# Substitutions in a minibinder against the putative HNH nuclease YajD

Target, YajD from Bacteroidales: MKARNKQYTELLNCTRWRNLRNTYLVSQPLCERCLQQGKTTPATEVHHIQPLENYINTPERMKALAYDPSNLQALCHACHVQVHIELKSKSKKATKERNKQLTELFVKKFFT

Starting binder, 64 residues: SEEEEFEREARRLVENAPNPAATLEKSGVLSPEERRENERDKGDKALFLAFLRRLYARRRAAAQ

The site under study includes the target's C-terminal helix and tail, from Asn99 to Thr112, and a neighboring surface around its Tyr24, Glu32, Gln50 and Ser70. All structures and binding effects here are computed predictions, not experimental findings.

Each mutant is compared with the parent sequence, meaning the best design so far. Initially this is the starting binder, which has no reliable placement on the target. Residues belong to the binder unless assigned to the target.

## The binder's helices and first loop

The first mutant combines glutamate 9 to alanine, leucine 13 to glycine, proline 20 to lysine and leucine 24 to isoleucine. As far as predicted binding goes, the set is detrimental. Neither design docks convincingly, so contacts offer no explanation, though glycine generally destabilizes helices.

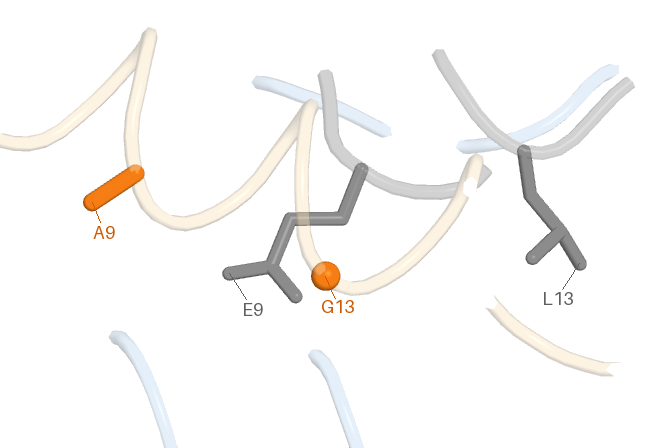
Glutamate 9 to alanine and leucine 13 to glycine, with old side chains gray and new ones orange; target residues, blue in other close-ups, are too distant to appear. Here and below, any dashes link polar atoms that lie close in one sampled model; the discussion ignores those that don't recur across predictions.

Next come phenylalanine 6 to isoleucine, asparagine 16 to leucine, proline 18 to glutamate and leucine 24 to phenylalanine. All told, this mutant is predicted to bind more weakly. Its placement stays uncertain, and no single substitution can be blamed.

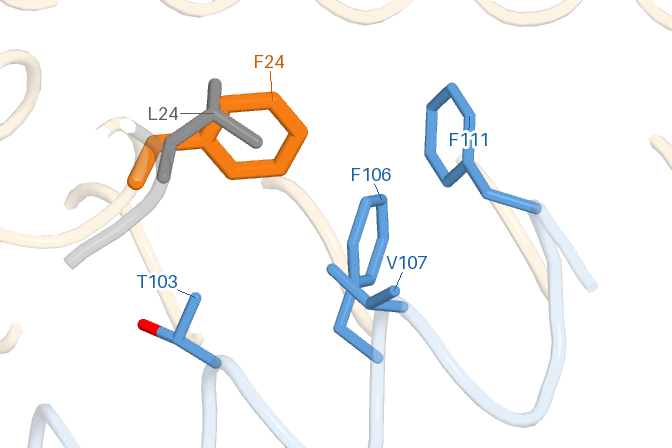
Leucine 24 to phenylalanine, with target Thr103, Phe106, Val107 and Phe111.

With phenylalanine 6 to isoleucine, leucine 13 to phenylalanine, alanine 17 to phenylalanine and arginine 58 to lysine, modelled recognition is poorer than in the parent sequence. Again there is no dependable interface to interpret.

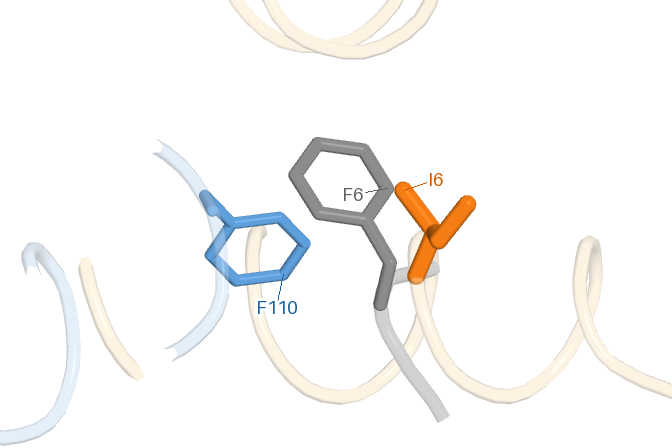
Phenylalanine 6 to isoleucine, with target Phe110.

For computed binding, the combination of glutamate 9 to tyrosine, threonine 23 to glutamine, leucine 52 to methionine and tyrosine 56 to methionine is harmful. These changes across helices 1, 2 and 4 leave the docking unresolved.

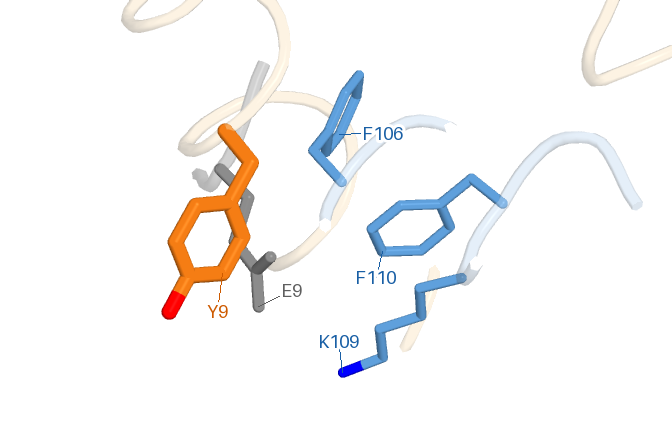
Glutamate 9 to tyrosine, with target Phe106, Lys109 and Phe110.

Alanine 17 to valine, in the loop after helix 1, is classed by prediction as affinity-enhancing. The binder now takes a defined position, with Val17 against target Asn99. A small branched side chain plausibly adds useful packing there. This mutant becomes the parent sequence.

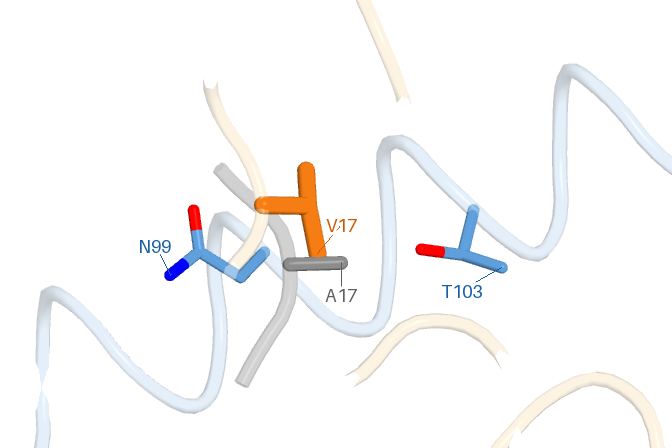
Alanine 17 to valine, with target Asn99 and Thr103.

As far as predicted binding goes, leucine 13 to alanine in helix 1 is detrimental. Leu13 rests on target Thr103 and Phe106, and with alanine the binder loses its defined placement. A methyl group is probably too short to fill that space.

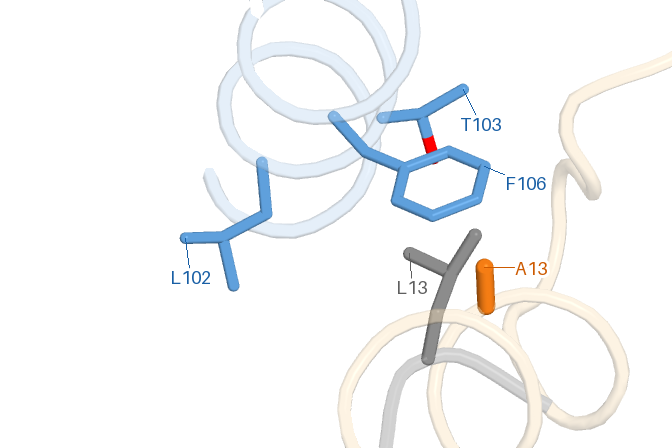
Leucine 13 to alanine, with target Leu102, Thr103 and Phe106.

## Along the target's C-terminal helix

All told, the tyrosine 56 to phenylalanine mutant is expected to bind about as well as the parent sequence. Either ring reaches from helix 4 to target Phe110, suggesting that the hydroxyl adds little here. Tyr56 stays.

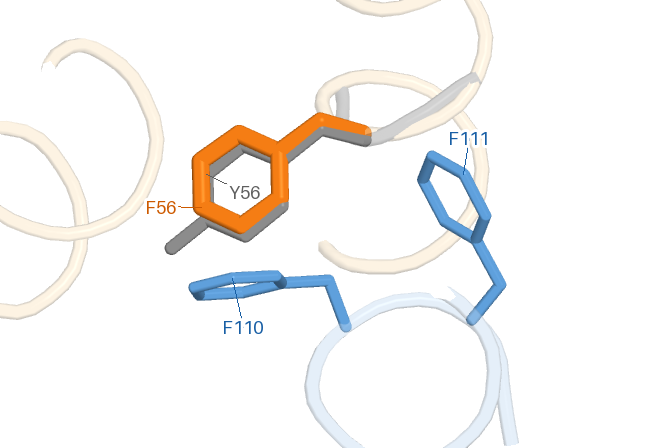
Tyrosine 56 to phenylalanine, with target Phe110 and Phe111.

In the glutamate 2 to arginine mutant, modelled recognition roughly equals that of the parent sequence. Glu2, at the start of helix 1, only grazes target Phe110. Arginine lies against that ring and hydrogen-bonds to the backbone of target Lys109, but brings no evident gain and is not kept.

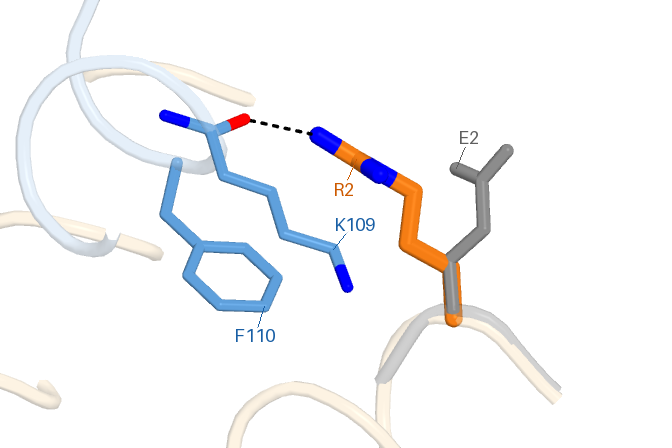
Glutamate 2 to arginine, with target Lys109 and Phe110.

For computed binding, proline 20 to alanine in helix 2 is essentially inconsequential. Both residues just brush target Thr103, while Leu24 trades target Val107 for Phe111. The parent sequence is unchanged.

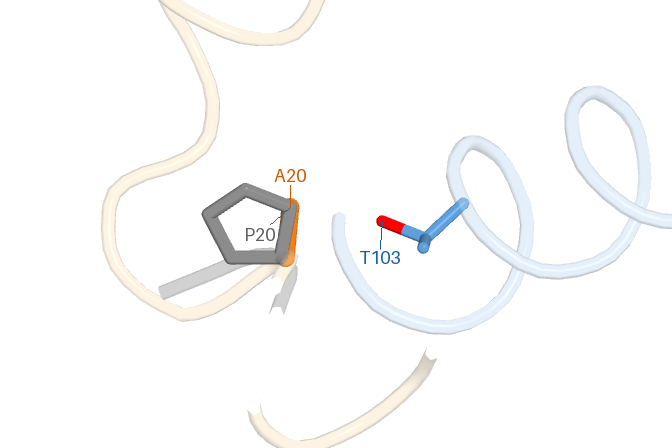
Proline 20 to alanine, with target Thr103.

The mutant joining glutamate 5 to leucine, proline 20 to alanine, asparagine 38 to leucine and aspartate 44 to serine is classed by prediction as strongly affinity-enhancing. Position 5 in helix 1 exchanges a salt bridge to target Lys109 for packing against target Phe110. Glu2 also settles on that ring, and Arg8 gains packing with target Tyr24 and a hydrogen bond to target Ser27. Leu24 and Leu52 lose contact with target Val107 and Phe111, respectively.

Leu5 is a plausible contributor, since leucine suits an aromatic surface, Ala20 alone is neutral, and positions 38 and 44 make no lasting target contact. However, no mutant isolates it. All four substitutions enter the parent sequence.

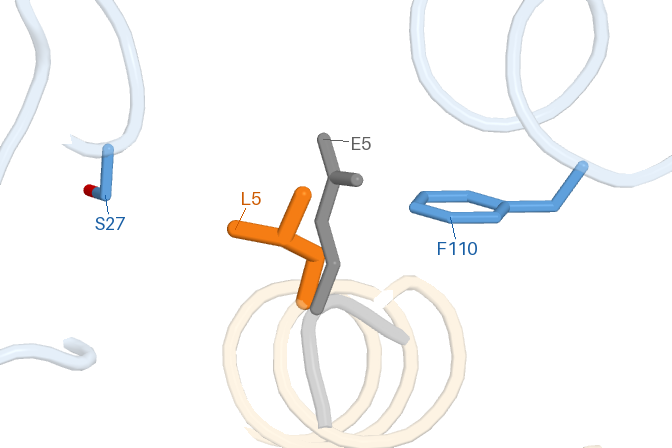
Glutamate 5 to leucine, with target Ser27 and Phe110.

## Helix 1 and its surroundings

As far as predicted binding goes, arginine 11 to histidine is severely detrimental. Arg11 leans on target Ser70, whereas the shorter histidine finds no stable partner. Arg8 also loses target Tyr24 and Ser27, so the reach of Arg11 may help seat this side of the helix.

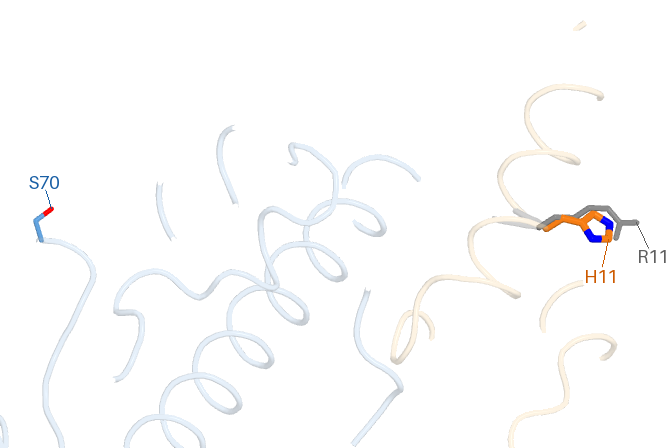
Arginine 11 to histidine, with target Ser70.

Another mutant carries leucine 5 to phenylalanine, arginine 8 to lysine, leucine 13 to serine and threonine 23 to valine. All told, it is expected to bind far more weakly. The binder shifts, Lys8 holds none of arginine's contacts, and Ser13 keeps target Phe106 but loses Thr103. Phe5 adds contact with target Lys109, while position 23 moves from target Thr103 to Glu104 and Val107. Charge alone may be insufficient at position 8, although the effects cannot be separated.

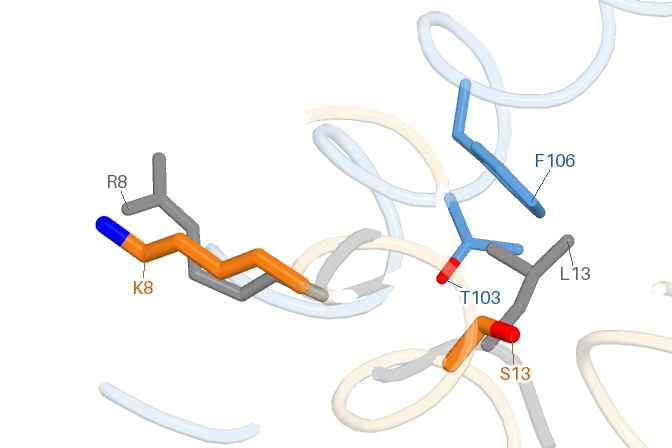
Arginine 8 to lysine and leucine 13 to serine, with target Thr103 and Phe106.

With leucine 5 to glycine, glutamate 9 to lysine, glutamate 15 to glutamine and tyrosine 56 to valine, modelled recognition is far poorer than in the parent sequence. The binder moves, Gly5 scarcely reaches target Phe110, and position 9 loses its salt bridge to target Lys109. Removing the negative charges near target Glu32 and Asp68 apparently does not compensate.

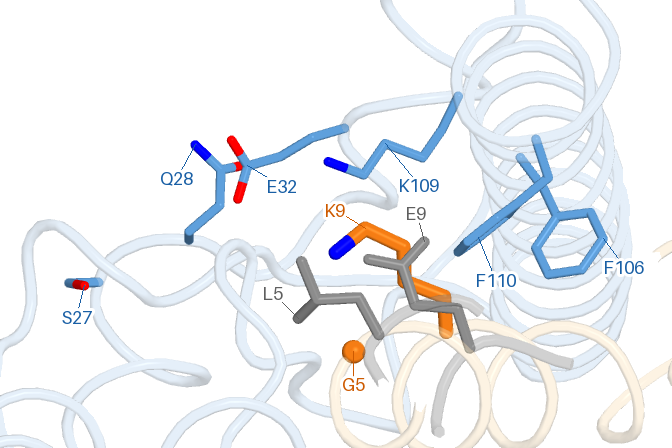
Glutamate 9 to lysine and leucine 5 to glycine, with target Glu32, Phe106, Lys109 and Phe110.

For computed binding, combining glutamate 2 to arginine, leucine 5 to glutamate, valine 17 to alanine and asparagine 19 to aspartate is very harmful. Glu5 regains its salt bridge to target Lys109 but leaves Phe110, and Arg8 loses target Tyr24, Ser27 and Pro69. Ala17 still meets target Asn99, and Asp19 skims target Lys96. Since Arg2 alone is neutral in the earlier parent sequence, the reversions at 5 and 17 are reasonable suspects.

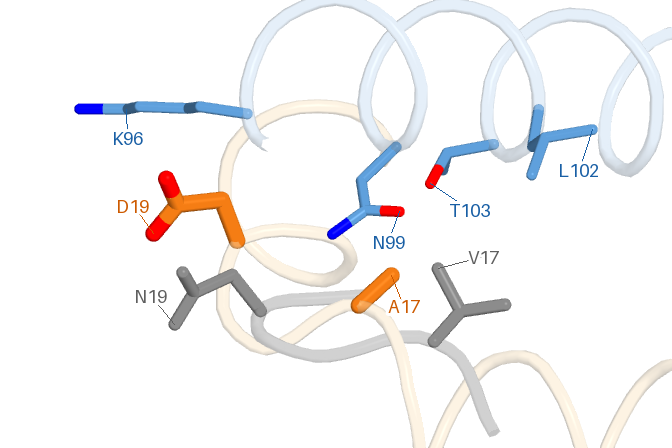
Valine 17 to alanine and asparagine 19 to aspartate, with target Lys96, Asn99, Leu102 and Thr103.

Phenylalanine 6 to tyrosine is classed by prediction as strongly affinity-reducing. Both rings sit among target Phe106, Phe110 and Phe111, so their partners do not explain the difference. The hydroxyl may be costly to bury in this nonpolar cluster. Elsewhere, Glu2 loses target Phe110, and Arg8 loses target Tyr24 and Ser27.

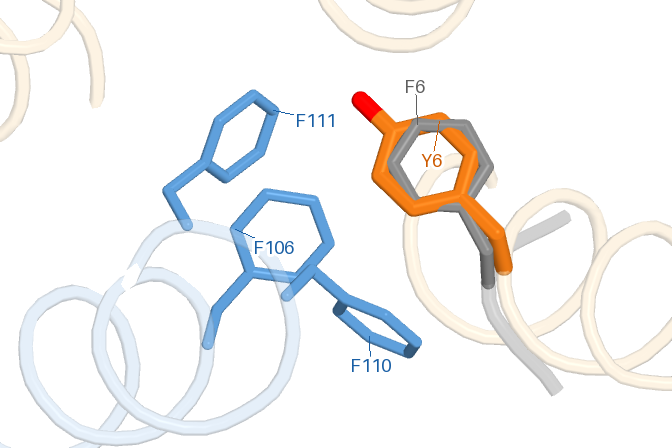
Phenylalanine 6 to tyrosine, with target Phe106, Phe110 and Phe111.

As far as predicted binding goes, alanine 10 to leucine is highly detrimental. Either residue touches target Phe106, but with leucine the binder is displaced and the same Glu2 and Arg8 contacts disappear. The larger side chain probably wedges the helix out of position.

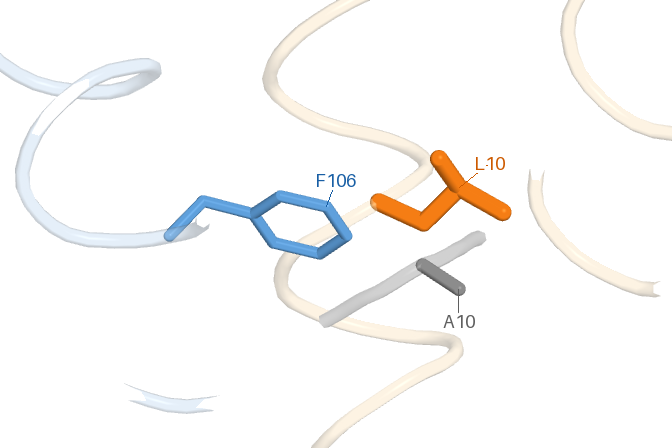
Alanine 10 to leucine, with target Phe106.

## Helix 4 and the other residues facing the target's C-terminus

Leucine 5 to glutamate now accompanies alanine 20 to threonine, aspartate 41 to histidine and tyrosine 56 to phenylalanine. All told, this mutant is predicted to bind much more weakly. Glu5 pairs with target Lys109 while retaining Phe110, and Thr20 hydrogen-bonds to target Asn99. But the binder shifts, Phe56 lacks tyrosine's contact with target Phe111, and Arg8 loses target Tyr24, Ser27 and Pro69. Position 41 stays off the interface. The new polar contacts seem a poor trade for the previous seating.

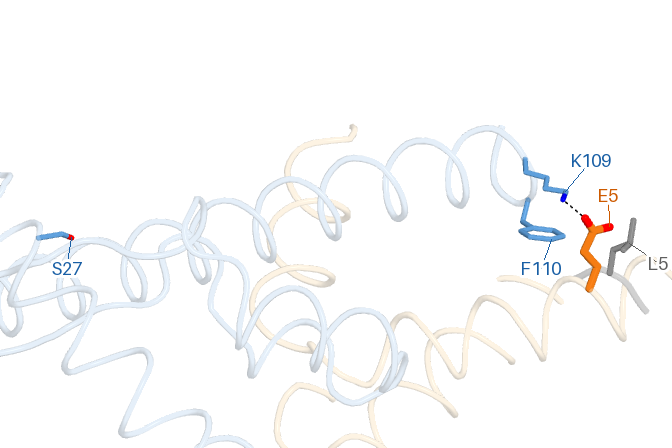
Leucine 5 to glutamate, with target Ser27, Lys109 and Phe110.

With valine 17 to alanine, valine 29 to isoleucine, arginine 35 to lysine and tyrosine 56 to phenylalanine, modelled recognition falls far below that of the parent sequence. Local contacts explain little: positions 17, 29 and 56 keep their partners, and 35 has no steady one. The binder nevertheless moves, and Arg8 again parts from target Tyr24 and Ser27. Losing Val17 may contribute, given its earlier benefit alone.

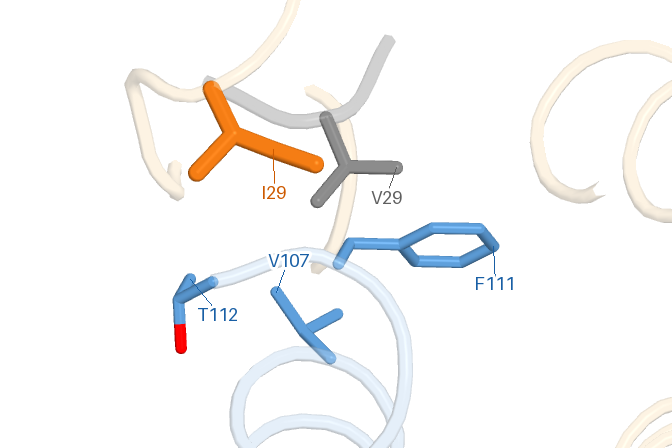
Valine 29 to isoleucine, with target Val107, Phe111 and Thr112.

## The whole interface

The best design carries glutamate 5 to leucine, alanine 17 to valine, proline 20 to alanine, asparagine 38 to leucine and aspartate 44 to serine. Its interface is confidently modelled, and its predicted binding is far better than the starting binder's.

Final sequence: SEEELFEREARRLVENVPNAAATLEKSGVLSPEERRELERDKGSKALFLAFLRRLYARRRAAAQ

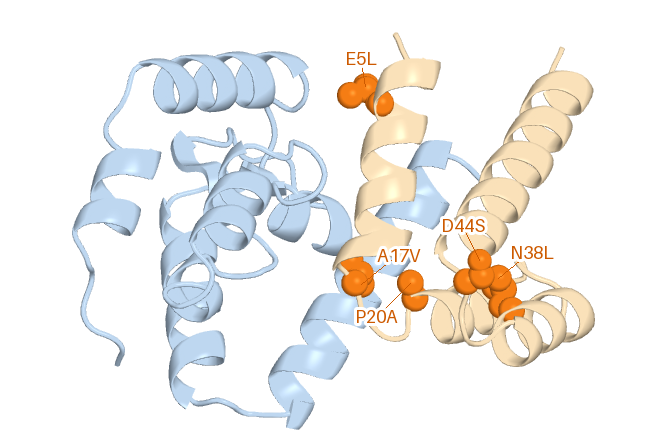
The final complex, with the target pale blue, the binder pale orange and side chains that differ from the start as orange spheres.

The predictions favor a close nonpolar fit around target Phe106, Phe110 and Phe111. Helix 1 supplies leucine at 5, phenylalanine at 6, a small alanine at 10 and leucine at 13, supported by Leu24, Val29, Leu52, Leu55 and an aromatic ring at 56. Valine is favored at 17, beside target Asn99.

The favored arrangement also uses long polar side chains. Arg8 reaches target Tyr24 and Ser27, Arg11 meets target Ser70, and Glu9 and Arg12 form salt bridges with target Lys109 and Glu32, respectively. Of these, only Arg11 is tested alone.

The predictions argue against a hydroxyl on the ring at 6, bulk at 10, histidine at 11 and truncation at 13, and less directly against glutamate at 5. Every large setback from the best design loses the contact between position 8 and target Tyr24, so keeping helix 1 seated on both surfaces appears more valuable than adding an isolated hydrogen bond or salt bridge.